# Side-chain swaps in an antibody Fv against a bacterial cytoplasmic protein

The target, a bacterial cytoplasmic protein: MGIKELLPIGSVVLLEGGEKKLMIFGIKQTADDVEYDYIGVIYPEGNLGNDQGQFFFQHEDIKEVIFKGYEDDERENFIGRLADFYAKQG

The starting Fv, with heavy chain (HC) and light chain (LC) each numbered sequentially: VH: QVQLQESGPGLVKPSETLSLTCTVSGGSIRGQFWSWVRQPPGKGLEWIGYIFGKSVTYYNPSLKSRLTISVDMSKSQFSLTLSSATAADTAVYYCARINWETDSFALDYWGQGTLVTVSS VL: DIVMTQSPLSLPVTPGEPASISCRSSQSLLSSGGYTFLAWYLQKPGQSPQLLIYLASNRDSGVPDRFSGSGSGTDFTLKISRVEAEDVGVYYCMQALRNPLTFGQGTRLEIK

Here is the predicted structure of the unmutated complex.
Amino acid sequence: MGIKELLPIGSVVLLEGGEKKLMIFGIKQTADDVEYDYIGVIYPEGNLGNDQGQFFFQHEDIKEVIFKGYEDDERENFIGRLADFYAKQG
Amino acid sequence: QVQLQESGPGLVKPSETLSLTCTVSGGSIRGQFWSWVRQPPGKGLEWIGYIFGKSVTYYNPSLKSRLTISVDMSKSQFSLTLSSATAADTAVYYCARINWETDSFALDYWGQGTLVTVSS
Amino acid sequence: DIVMTQSPLSLPVTPGEPASISCRSSQSLLSSGGYTFLAWYLQKPGQSPQLLIYLASNRDSGVPDRFSGSGSGTDFTLKISRVEAEDVGVYYCMQALRNPLTFGQGTRLEIK
Repeated sequence: MGIKELLPIGSVVLLEGGEKKLMIFGIKQTADDVEYDYIGVIYPEGNLGNDQGQFFFQHEDIKEVIFKGYEDDERENFIGRLADFYAKQG
Repeated sequence: QVQLQESGPGLVKPSETLSLTCTVSGGSIRGQFWSWVRQPPGKGLEWIGYIFGKSVTYYNPSLKSRLTISVDMSKSQFSLTLSSATAADTAVYYCARINWETDSFALDYWGQGTLVTVSS
Repeated sequence: DIVMTQSPLSLPVTPGEPASISCRSSQSLLSSGGYTFLAWYLQKPGQSPQLLIYLASNRDSGVPDRFSGSGSGTDFTLKISRVEAEDVGVYYCMQALRNPLTFGQGTRLEIK
């Protein structure tokens, strides 16, 4: 999946098998040497403040996009810079 | 109505791999928070690790170098392997669910446990 | 790792009397989100552990109201208002604030 196809932060999703919505608050996050497309928190509670309440997952884990987060020119410029960064790593 | 059942060999030889499977019924295995816990005979509980969804794991640092937790979605199972077994790994092994959807992160469902003895 | 310390480790109780079990954590279990990630479990003889209390003070479904949890920060208490024979077993506290999850060493409750 390309970098520019990632959901914007603030998106609200349901994961396959889950009944609780998550809100995405970060993209391209690394945990234990594995890179994940997203990190999220439960919706509507947000960051509970424990380690276990931050959820790393891949785009393929998403069953449904409930709400797509805010997009503007600033976001498009950022995702373009991020895509360039990943292209240079290859 | 989620039910958990551990299965696997009750006897493992030293230096070999300890392997257990937890079968999940009465609910979906996908996108859920699964954990292993063990209890040496007559001792307390030790958390082993968890898996969230398909591939997000965290392992107890005391076991991390020997430990793998995985999910087989088609069989509705998650599994534990612990390589290079020693007598210190003799314990009752429980699978359990972490309740992530109600804010608690408590272990709300447990299997019945299975004893694994590591002995020559 | 957050160390969970229980006291007493052995608790003989006369039936019908109250019991109190203490759990202390090496750091506060109060999160920035205002949750206290402390749970209590009972392991009856020959059985798997079962959840009693979550988030320090909430009884799990089906747990009798003679069980109550209290405390904040680093000091927590499980109370049984009137001990019954079926309450015998080992009680464990657990924290779910930081990885790895950790348990107390257990308190064995026995009828004397």

All structures and binding effects here are predicted; none come from measurements.

## Trial 1: HC R30K / LC N99H

After HC R30K / LC N99H, the binder is predicted to show about the same affinity as its parent, the starting design. In CDR-H1, Arg30 rests against target Glu16, whereas lysine lies along Gly17 and Glu19. In CDR-L3, His99 gives up asparagine's hydrogen bond to target Gln52 but leans on both Asp51 and Gln52. These trades may simply balance, and neither swap is kept.

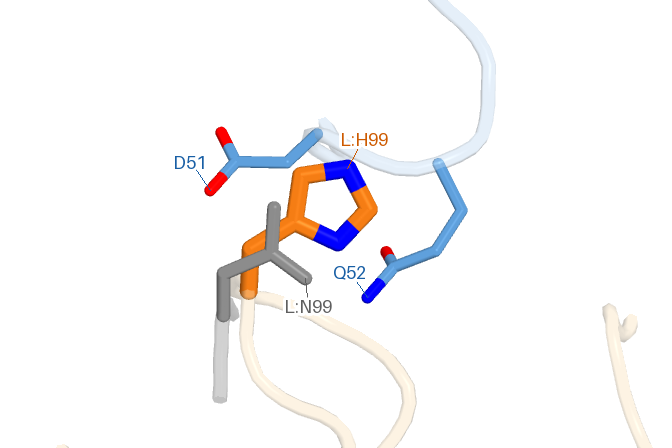
LC N99H beside Asp51 and Gln52, with the old side chain in gray, the new one in orange and target residues in blue. Here and below, any dashes link polar atoms that lie close in one sampled model; the text goes by what most predictions agree on, which may be fewer bonds.

## Trial 2: LC R98H

For LC R98H, no real effect on affinity is expected. Arg98 in CDR-L3 forms a salt bridge with target Asp51 and a hydrogen bond to the Gly49 backbone. Histidine replaces these with a hydrogen bond to Asp51 and another from its own backbone to Gln52. A full positive charge seems dispensable here, and the parent stays as it is.

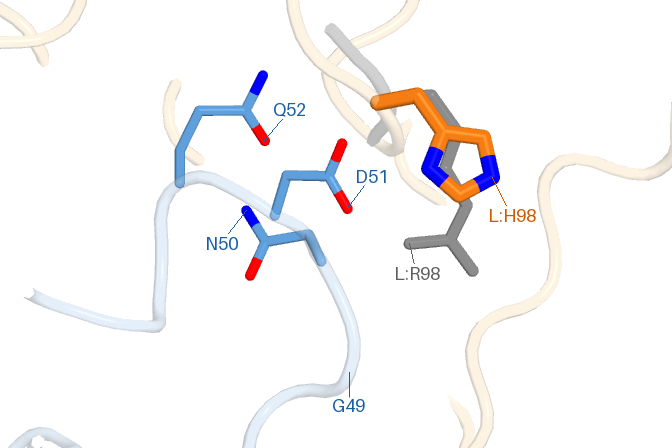
LC R98H with target Gly49, Asn50, Asp51 and Gln52.

## Trial 3: LC N99L

The binder carrying LC N99L is predicted to far outperform the parent in binding the target. Leucine keeps the backbone hydrogen bond to target Asp51, drops the hydrogen bond to Gln52, and nestles against both residues. HC Phe105 loses touch with target Gly53. Even polar residues have carbon surfaces, and covering them with leucine plausibly costs less than stripping water from an amide. This design becomes the parent.

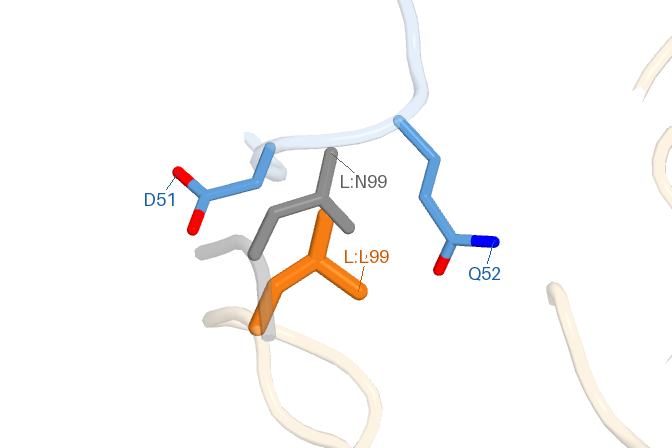
LC N99L with target Asp51 and Gln52.

## Trial 4: LC L99I

Upon LC L99I, the complex is predicted to form less readily. Isoleucine makes the same contacts with target Asp51 and Gln52. Elsewhere, LC Gly33 loses its backbone hydrogen bond to target Leu48, while HC Lys64 gains a salt bridge to target Asp32. The contacts offer no clear explanation, though branching nearer the backbone may fit this loop less well. Leu99 stays.

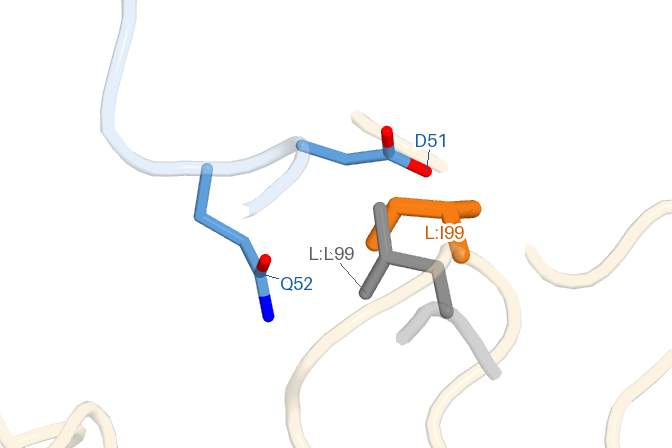
LC L99I with target Asp51 and Gln52.

## Trial 5: HC S55F / LC F37I

HC S55F / LC F37I renders the binder far less potent in the prediction. In CDR-H2, Ser55 hydrogen-bonds to target Tyr36, which phenylalanine only grazes. In CDR-L1, Ile37 still meets target Asn50, but without a flat ring, and LC Arg98 no longer lies snugly against target Asp51. Either swap could be responsible, and both are dropped.

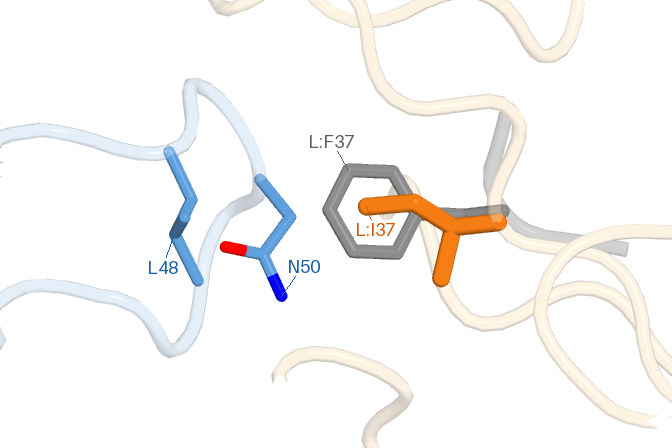
LC F37I with target Leu48 and Asn50.

## Trial 6: LC L99A

When LC L99A is introduced into the parent, predicted binding is greatly weakened. The backbone hydrogen bond to target Asp51 survives, but a methyl group cannot cover Asp51 and Gln52. This suggests that leucine contributes through its own bulk, beyond merely removing a polar group. Leu99 is retained.

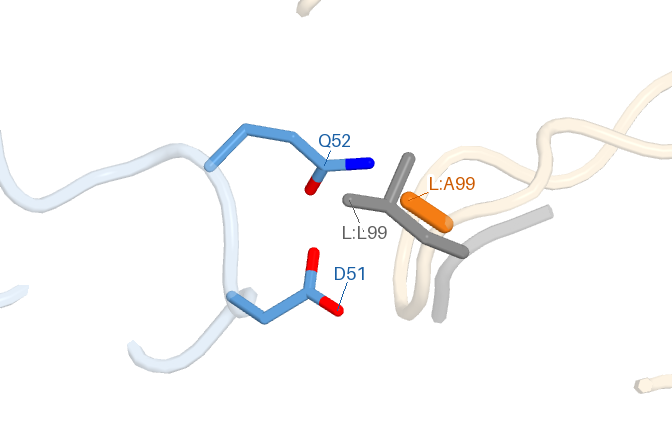
LC L99A with target Asp51 and Gln52.

## Trial 7: HC E101Y

After HC E101Y, the binder is expected to show a large loss in affinity relative to the parent. Glu101 in CDR-H3 lies along target Glu19 and Lys20 and hydrogen-bonds to the Glu19 backbone. Tyrosine touches the same residues without that bond. A bulky ring may be a poor substitute for a flexible, charged side chain against this charged loop, and the swap is discarded.

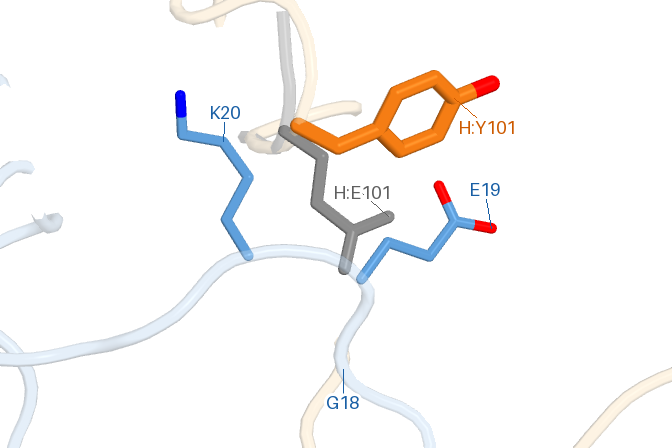
HC E101Y with target Gly18, Glu19 and Lys20.

## Trial 8: HC S28K/S55F

The predicted effect of HC S28K/S55F on affinity is detrimental. Ser28 in CDR-H1 only brushes target Gly17. Lysine makes fuller contact but brings its positive charge near target Lys63. HC Phe55 again forfeits the hydrogen bond to target Tyr36. Its presence in trial 5 as well makes it a suspect, although neither trial isolates it. The parent is unchanged.

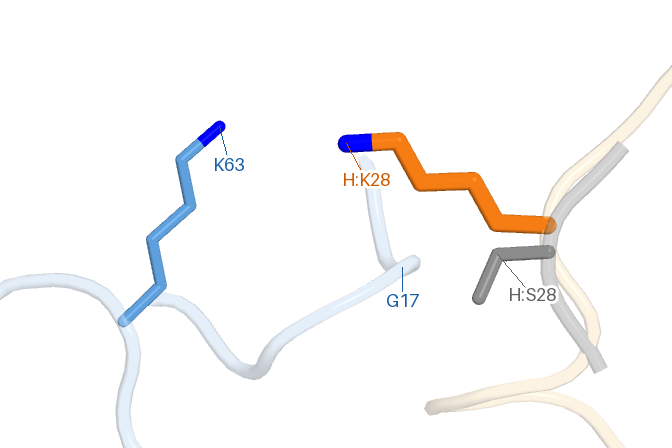
HC S28K with target Gly17 and Lys63.

## Trial 9: HC F52G / LC F37Y

Carrying HC F52G / LC F37Y, the binder is predicted to fall far short of the parent. Phe52 in CDR-H2 sits against target Leu15 and Phe55, and glycine leaves that hydrophobic patch without a lasting contact from this position. LC Tyr37 meets target Asn50 much as phenylalanine does. The missing HC ring is the likelier cause, though the swaps are not separated. Neither is kept.

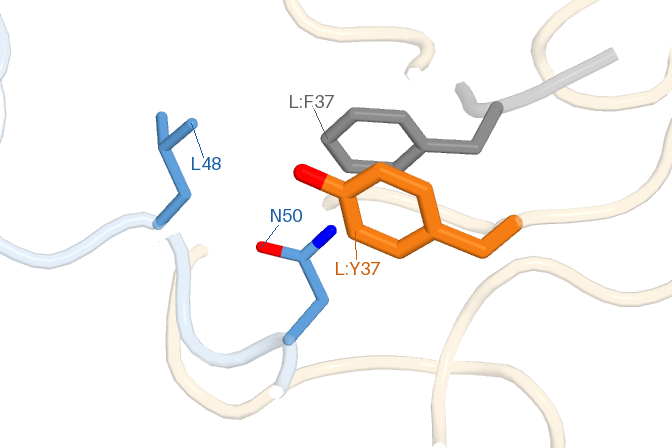
LC F37Y with target Leu48 and Asn50.

## Trial 10: HC I98Y / LC A96T

With HC I98Y / LC A96T, the modelled complex forms less readily. HC Ile98 has no consistent target contact, while tyrosine reaches Gln52 and hydrogen-bonds to Asn50. LC Ala96 only skims those residues, and threonine makes a backbone hydrogen bond to Gln52.

Meanwhile, HC Asp103 loses contact with target Glu45 and Leu48, and HC Phe105 with Asn50. The added bulk may displace CDR-H3, costing more than the new bonds return. Both swaps are dropped.

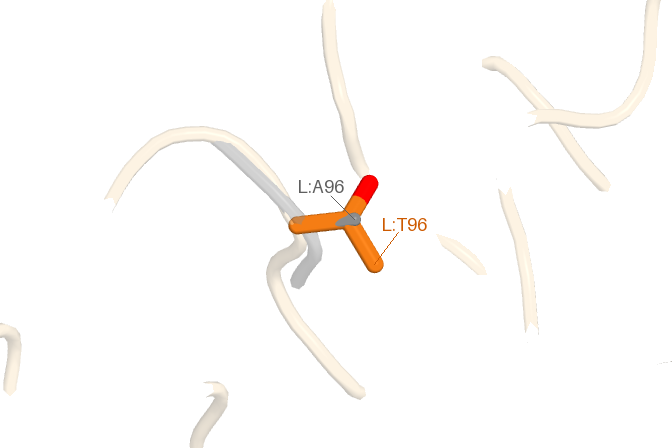
LC A96T, with no target residue close enough to be drawn.

## Trial 11: HC G31Q / LC L99F

HC G31Q / LC L99F is predicted to make the binder less potent. Gly31 in CDR-H1 makes only light contact with target Glu16, whereas glutamine reaches Leu15, Glu16 and Asp61 and hydrogen-bonds to Asp61. LC Phe99 keeps leucine's contacts, but LC Gly33 loses its backbone bond to target Leu48. The extra contacts do not pay off, perhaps because glycine's flexibility or leucine's shape matters more. The parent stands.

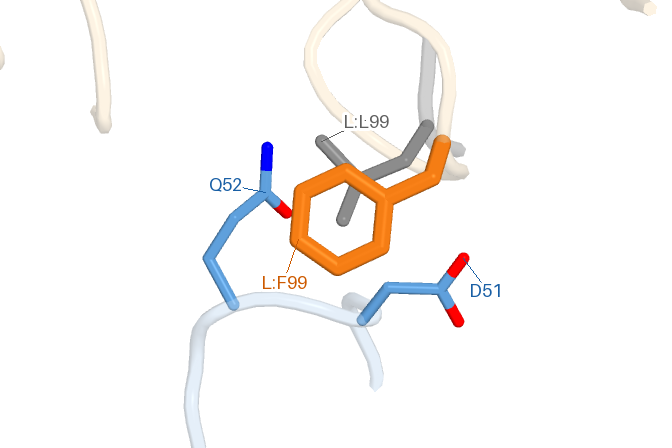
LC L99F with target Asp51 and Gln52.

## Trial 12: HC Y50S/E101K

When HC Y50S/E101K enters the parent, predicted binding is essentially unchanged. Tyrosine and serine at CDR-H2 position 50 both just graze target Gln52. Lys101 trades the hydrogen bond to the target's Glu19 backbone for a salt bridge with Glu19, still lying along Glu19 and Lys20. HC Phe105 also regains target Gly53.

Taken with E101Y, this suggests that position 101 needs a polar link to Glu19, which either charge can supply. The pair is not carried forward.

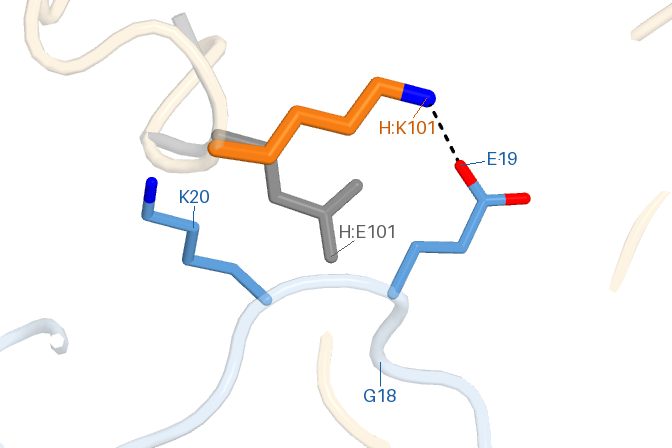
HC E101K with target Gly18, Glu19 and Lys20.

## Trial 13: HC V56I / LC S31T

After HC V56I / LC S31T, computed affinity is on a par with the parent's. In CDR-H2, Ile56 contacts target Tyr36 and Phe56 just as valine does. In CDR-L1, Thr31 keeps serine's hydrogen bond to the target's Leu48 backbone and, along with LC Phe37, gains contact with Leu48. LC Gly33 loses its backbone bond to that residue, so this bond alone probably does not decide an outcome. The parent stays.

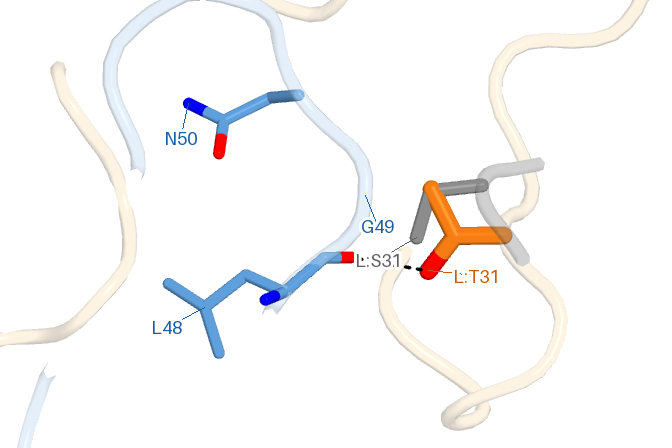
LC S31T with target Leu48, Gly49 and Asn50.

## Trial 14: LC A96D

The expected effect of LC A96D on affinity is strongly detrimental. Ala96 in CDR-L3 sits at the fringe of target Asn50 and Gln52. With aspartate, the prediction yields no reliable binding arrangement, so new contacts cannot be read. A larger, charged group in a tight space near target Asp51 is one possible cause. Alanine remains.

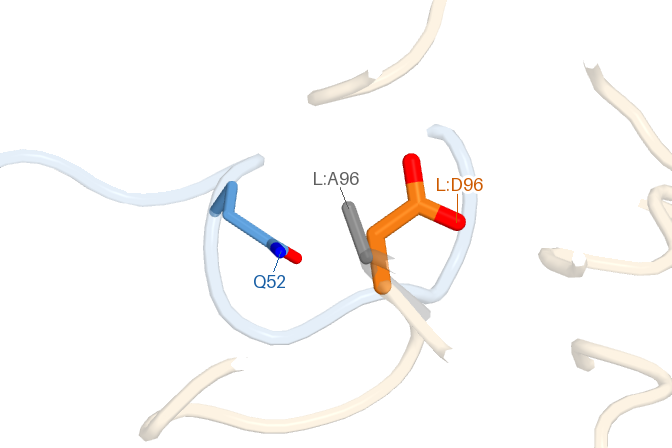
LC A96D with target Gln52.

## Trial 15: HC K54R/V56N

The binder with HC K54R/V56N is predicted to outperform the parent. In the parent's CDR-H2, Lys54 scarcely reaches target Glu60, but arginine's broad guanidinium group forms salt bridges with both Glu60 and Asp61 on a short helix. Asn56 keeps valine's contacts with target Tyr36 and Phe56 and adds a hydrogen bond from its own backbone to Tyr36. Either swap or both could account for the gain, and together they define the new parent.

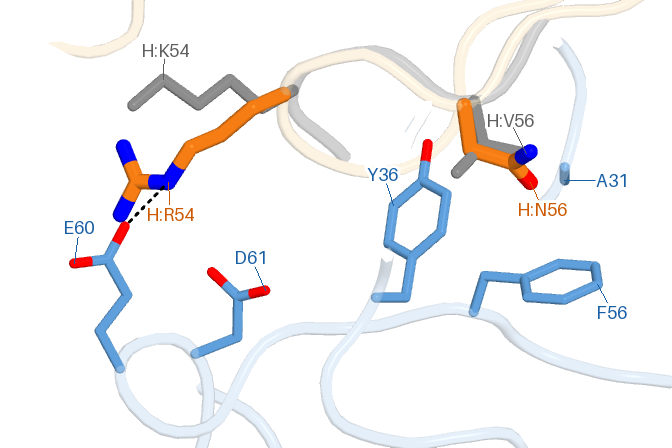
HC V56N and K54R with target Ala31, Tyr36, Phe56, Glu60 and Asp61.

## Trial 16: LC A96Y

Upon LC A96Y, the complex is expected to form less readily. In this parent, Ala96 makes a backbone hydrogen bond to target Gln52, whereas tyrosine merely brushes Asn50. Across the interface, HC Ser55 and Asn56 lose their hydrogen bonds to target Tyr36, although Asn56 finds the Phe56 backbone and CDR-H3 gains contact with Gln52 and Gly53. The ring seems to shift the whole fit, in keeping with a site that has little spare room. Ala96 stays.

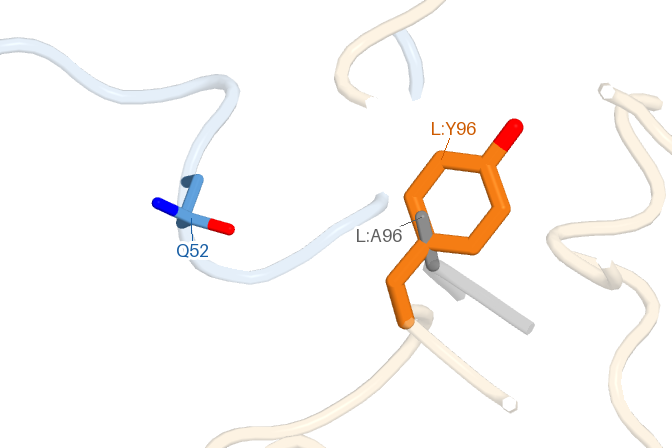
LC A96Y with target Gln52.

## Trial 17: HC F33S/W100R

HC F33S/W100R leaves the binder far less potent, according to the prediction. Phe33 in CDR-H1 rests on target Phe55, a contact serine cannot maintain. Trp100 in CDR-H3 spans target Lys20, Leu22, Ile42 and Phe55, of which arginine retains only Phe55. HC Glu101 also slips off Lys20. Small gains at target Gln52 and Gly53 apparently cannot replace aromatic cover on a largely hydrophobic surface. Both swaps are rejected.

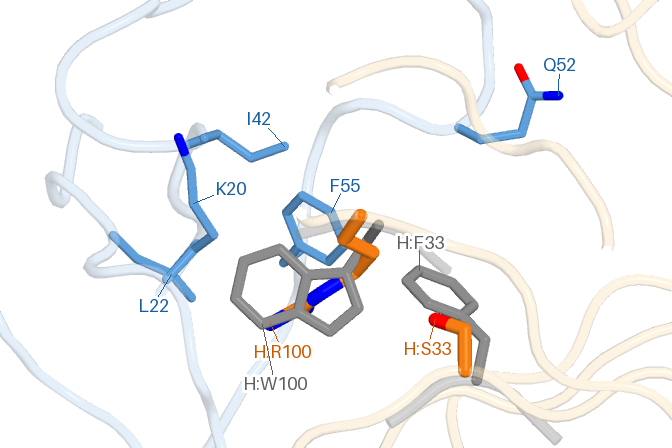
HC W100R and F33S with target Lys20, Leu22, Ile42, Gln52 and Phe55.

## Trial 18: HC W100E / LC Y35F

When HC W100E / LC Y35F is added to the parent, modelled binding is greatly weakened. Glu100 touches only target Lys20, abandoning Leu22, Ile42 and Phe55. HC Glu101 loses its hold on target Glu19 and HC Ser55 its bond to Tyr36, while HC Lys64 gains a salt bridge to Asp32. In CDR-L1, Phe35 preserves tyrosine's contact with target Leu48, so losing tryptophan is the more plausible cause. Neither swap is kept.

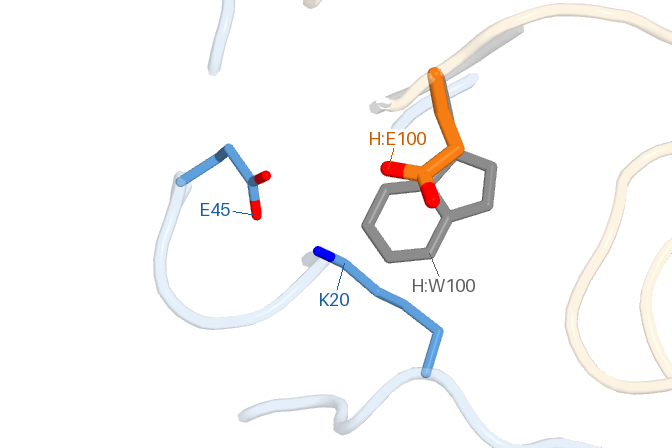
HC W100E with target Lys20 and Glu45, the old binder laid onto the new pose.

## The best design

The best design carries LC N99L and HC K54R/V56N. It is predicted to bind far better than the start, with a confidently modelled interface.

Its sequence: VH: QVQLQESGPGLVKPSETLSLTCTVSGGSIRGQFWSWVRQPPGKGLEWIGYIFGRSNTYYNPSLKSRLTISVDMSKSQFSLTLSSATAADTAVYYCARINWETDSFALDYWGQGTLVTVSS VL: DIVMTQSPLSLPVTPGEPASISCRSSQSLLSSGGYTFLAWYLQKPGQSPQLLIYLASNRDSGVPDRFSGSGSGTDFTLKISRVEAEDVGVYYCMQALRLPLTFGQGTRLEIK

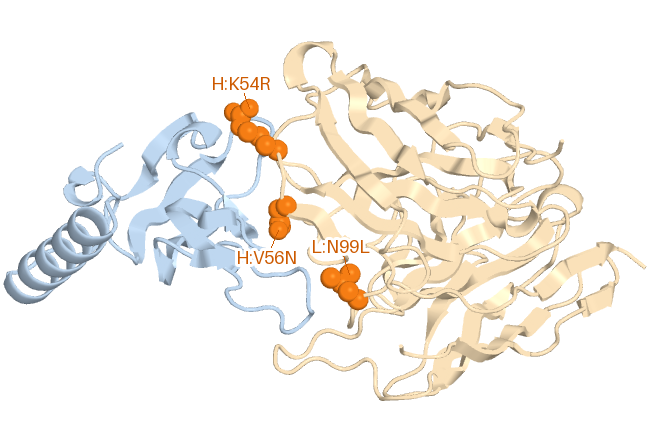
The whole final complex, with the target in pale blue, the binder in pale orange and side chains that differ from the start as orange spheres.

## What this target wants from a binder

The predictions favor aromatic cover over the hydrophobic surface around target Phe55, including Leu15, Leu22 and Ile42. HC Phe33, Phe52, Trp100 and Phe105 supply it. Designs that put small or charged residues at 33, 52 or 100 all fare far worse, though always with a second swap present.

Along the target loop from Leu48 to Gln52, the clearest preference is leucine at LC 99, ahead of asparagine, alanine and isoleucine. LC 96 does best as a small alanine, while LC 98 accepts arginine or histidine beside Asp51.

At the polar edges, the predictions favor HC Arg54 together with Asn56, facing target Glu60, Asp61 and Tyr36, and keeping HC Ser55 for its bond to Tyr36. HC 101 appears to need a flexible side chain that can bond to target Glu19.

The things to avoid are removing the central aromatics, putting bulk or negative charge at LC 96, and placing tyrosine at HC 101. Extra contacts alone are a poor guide, since larger side chains that add them can still come with weaker predicted binding.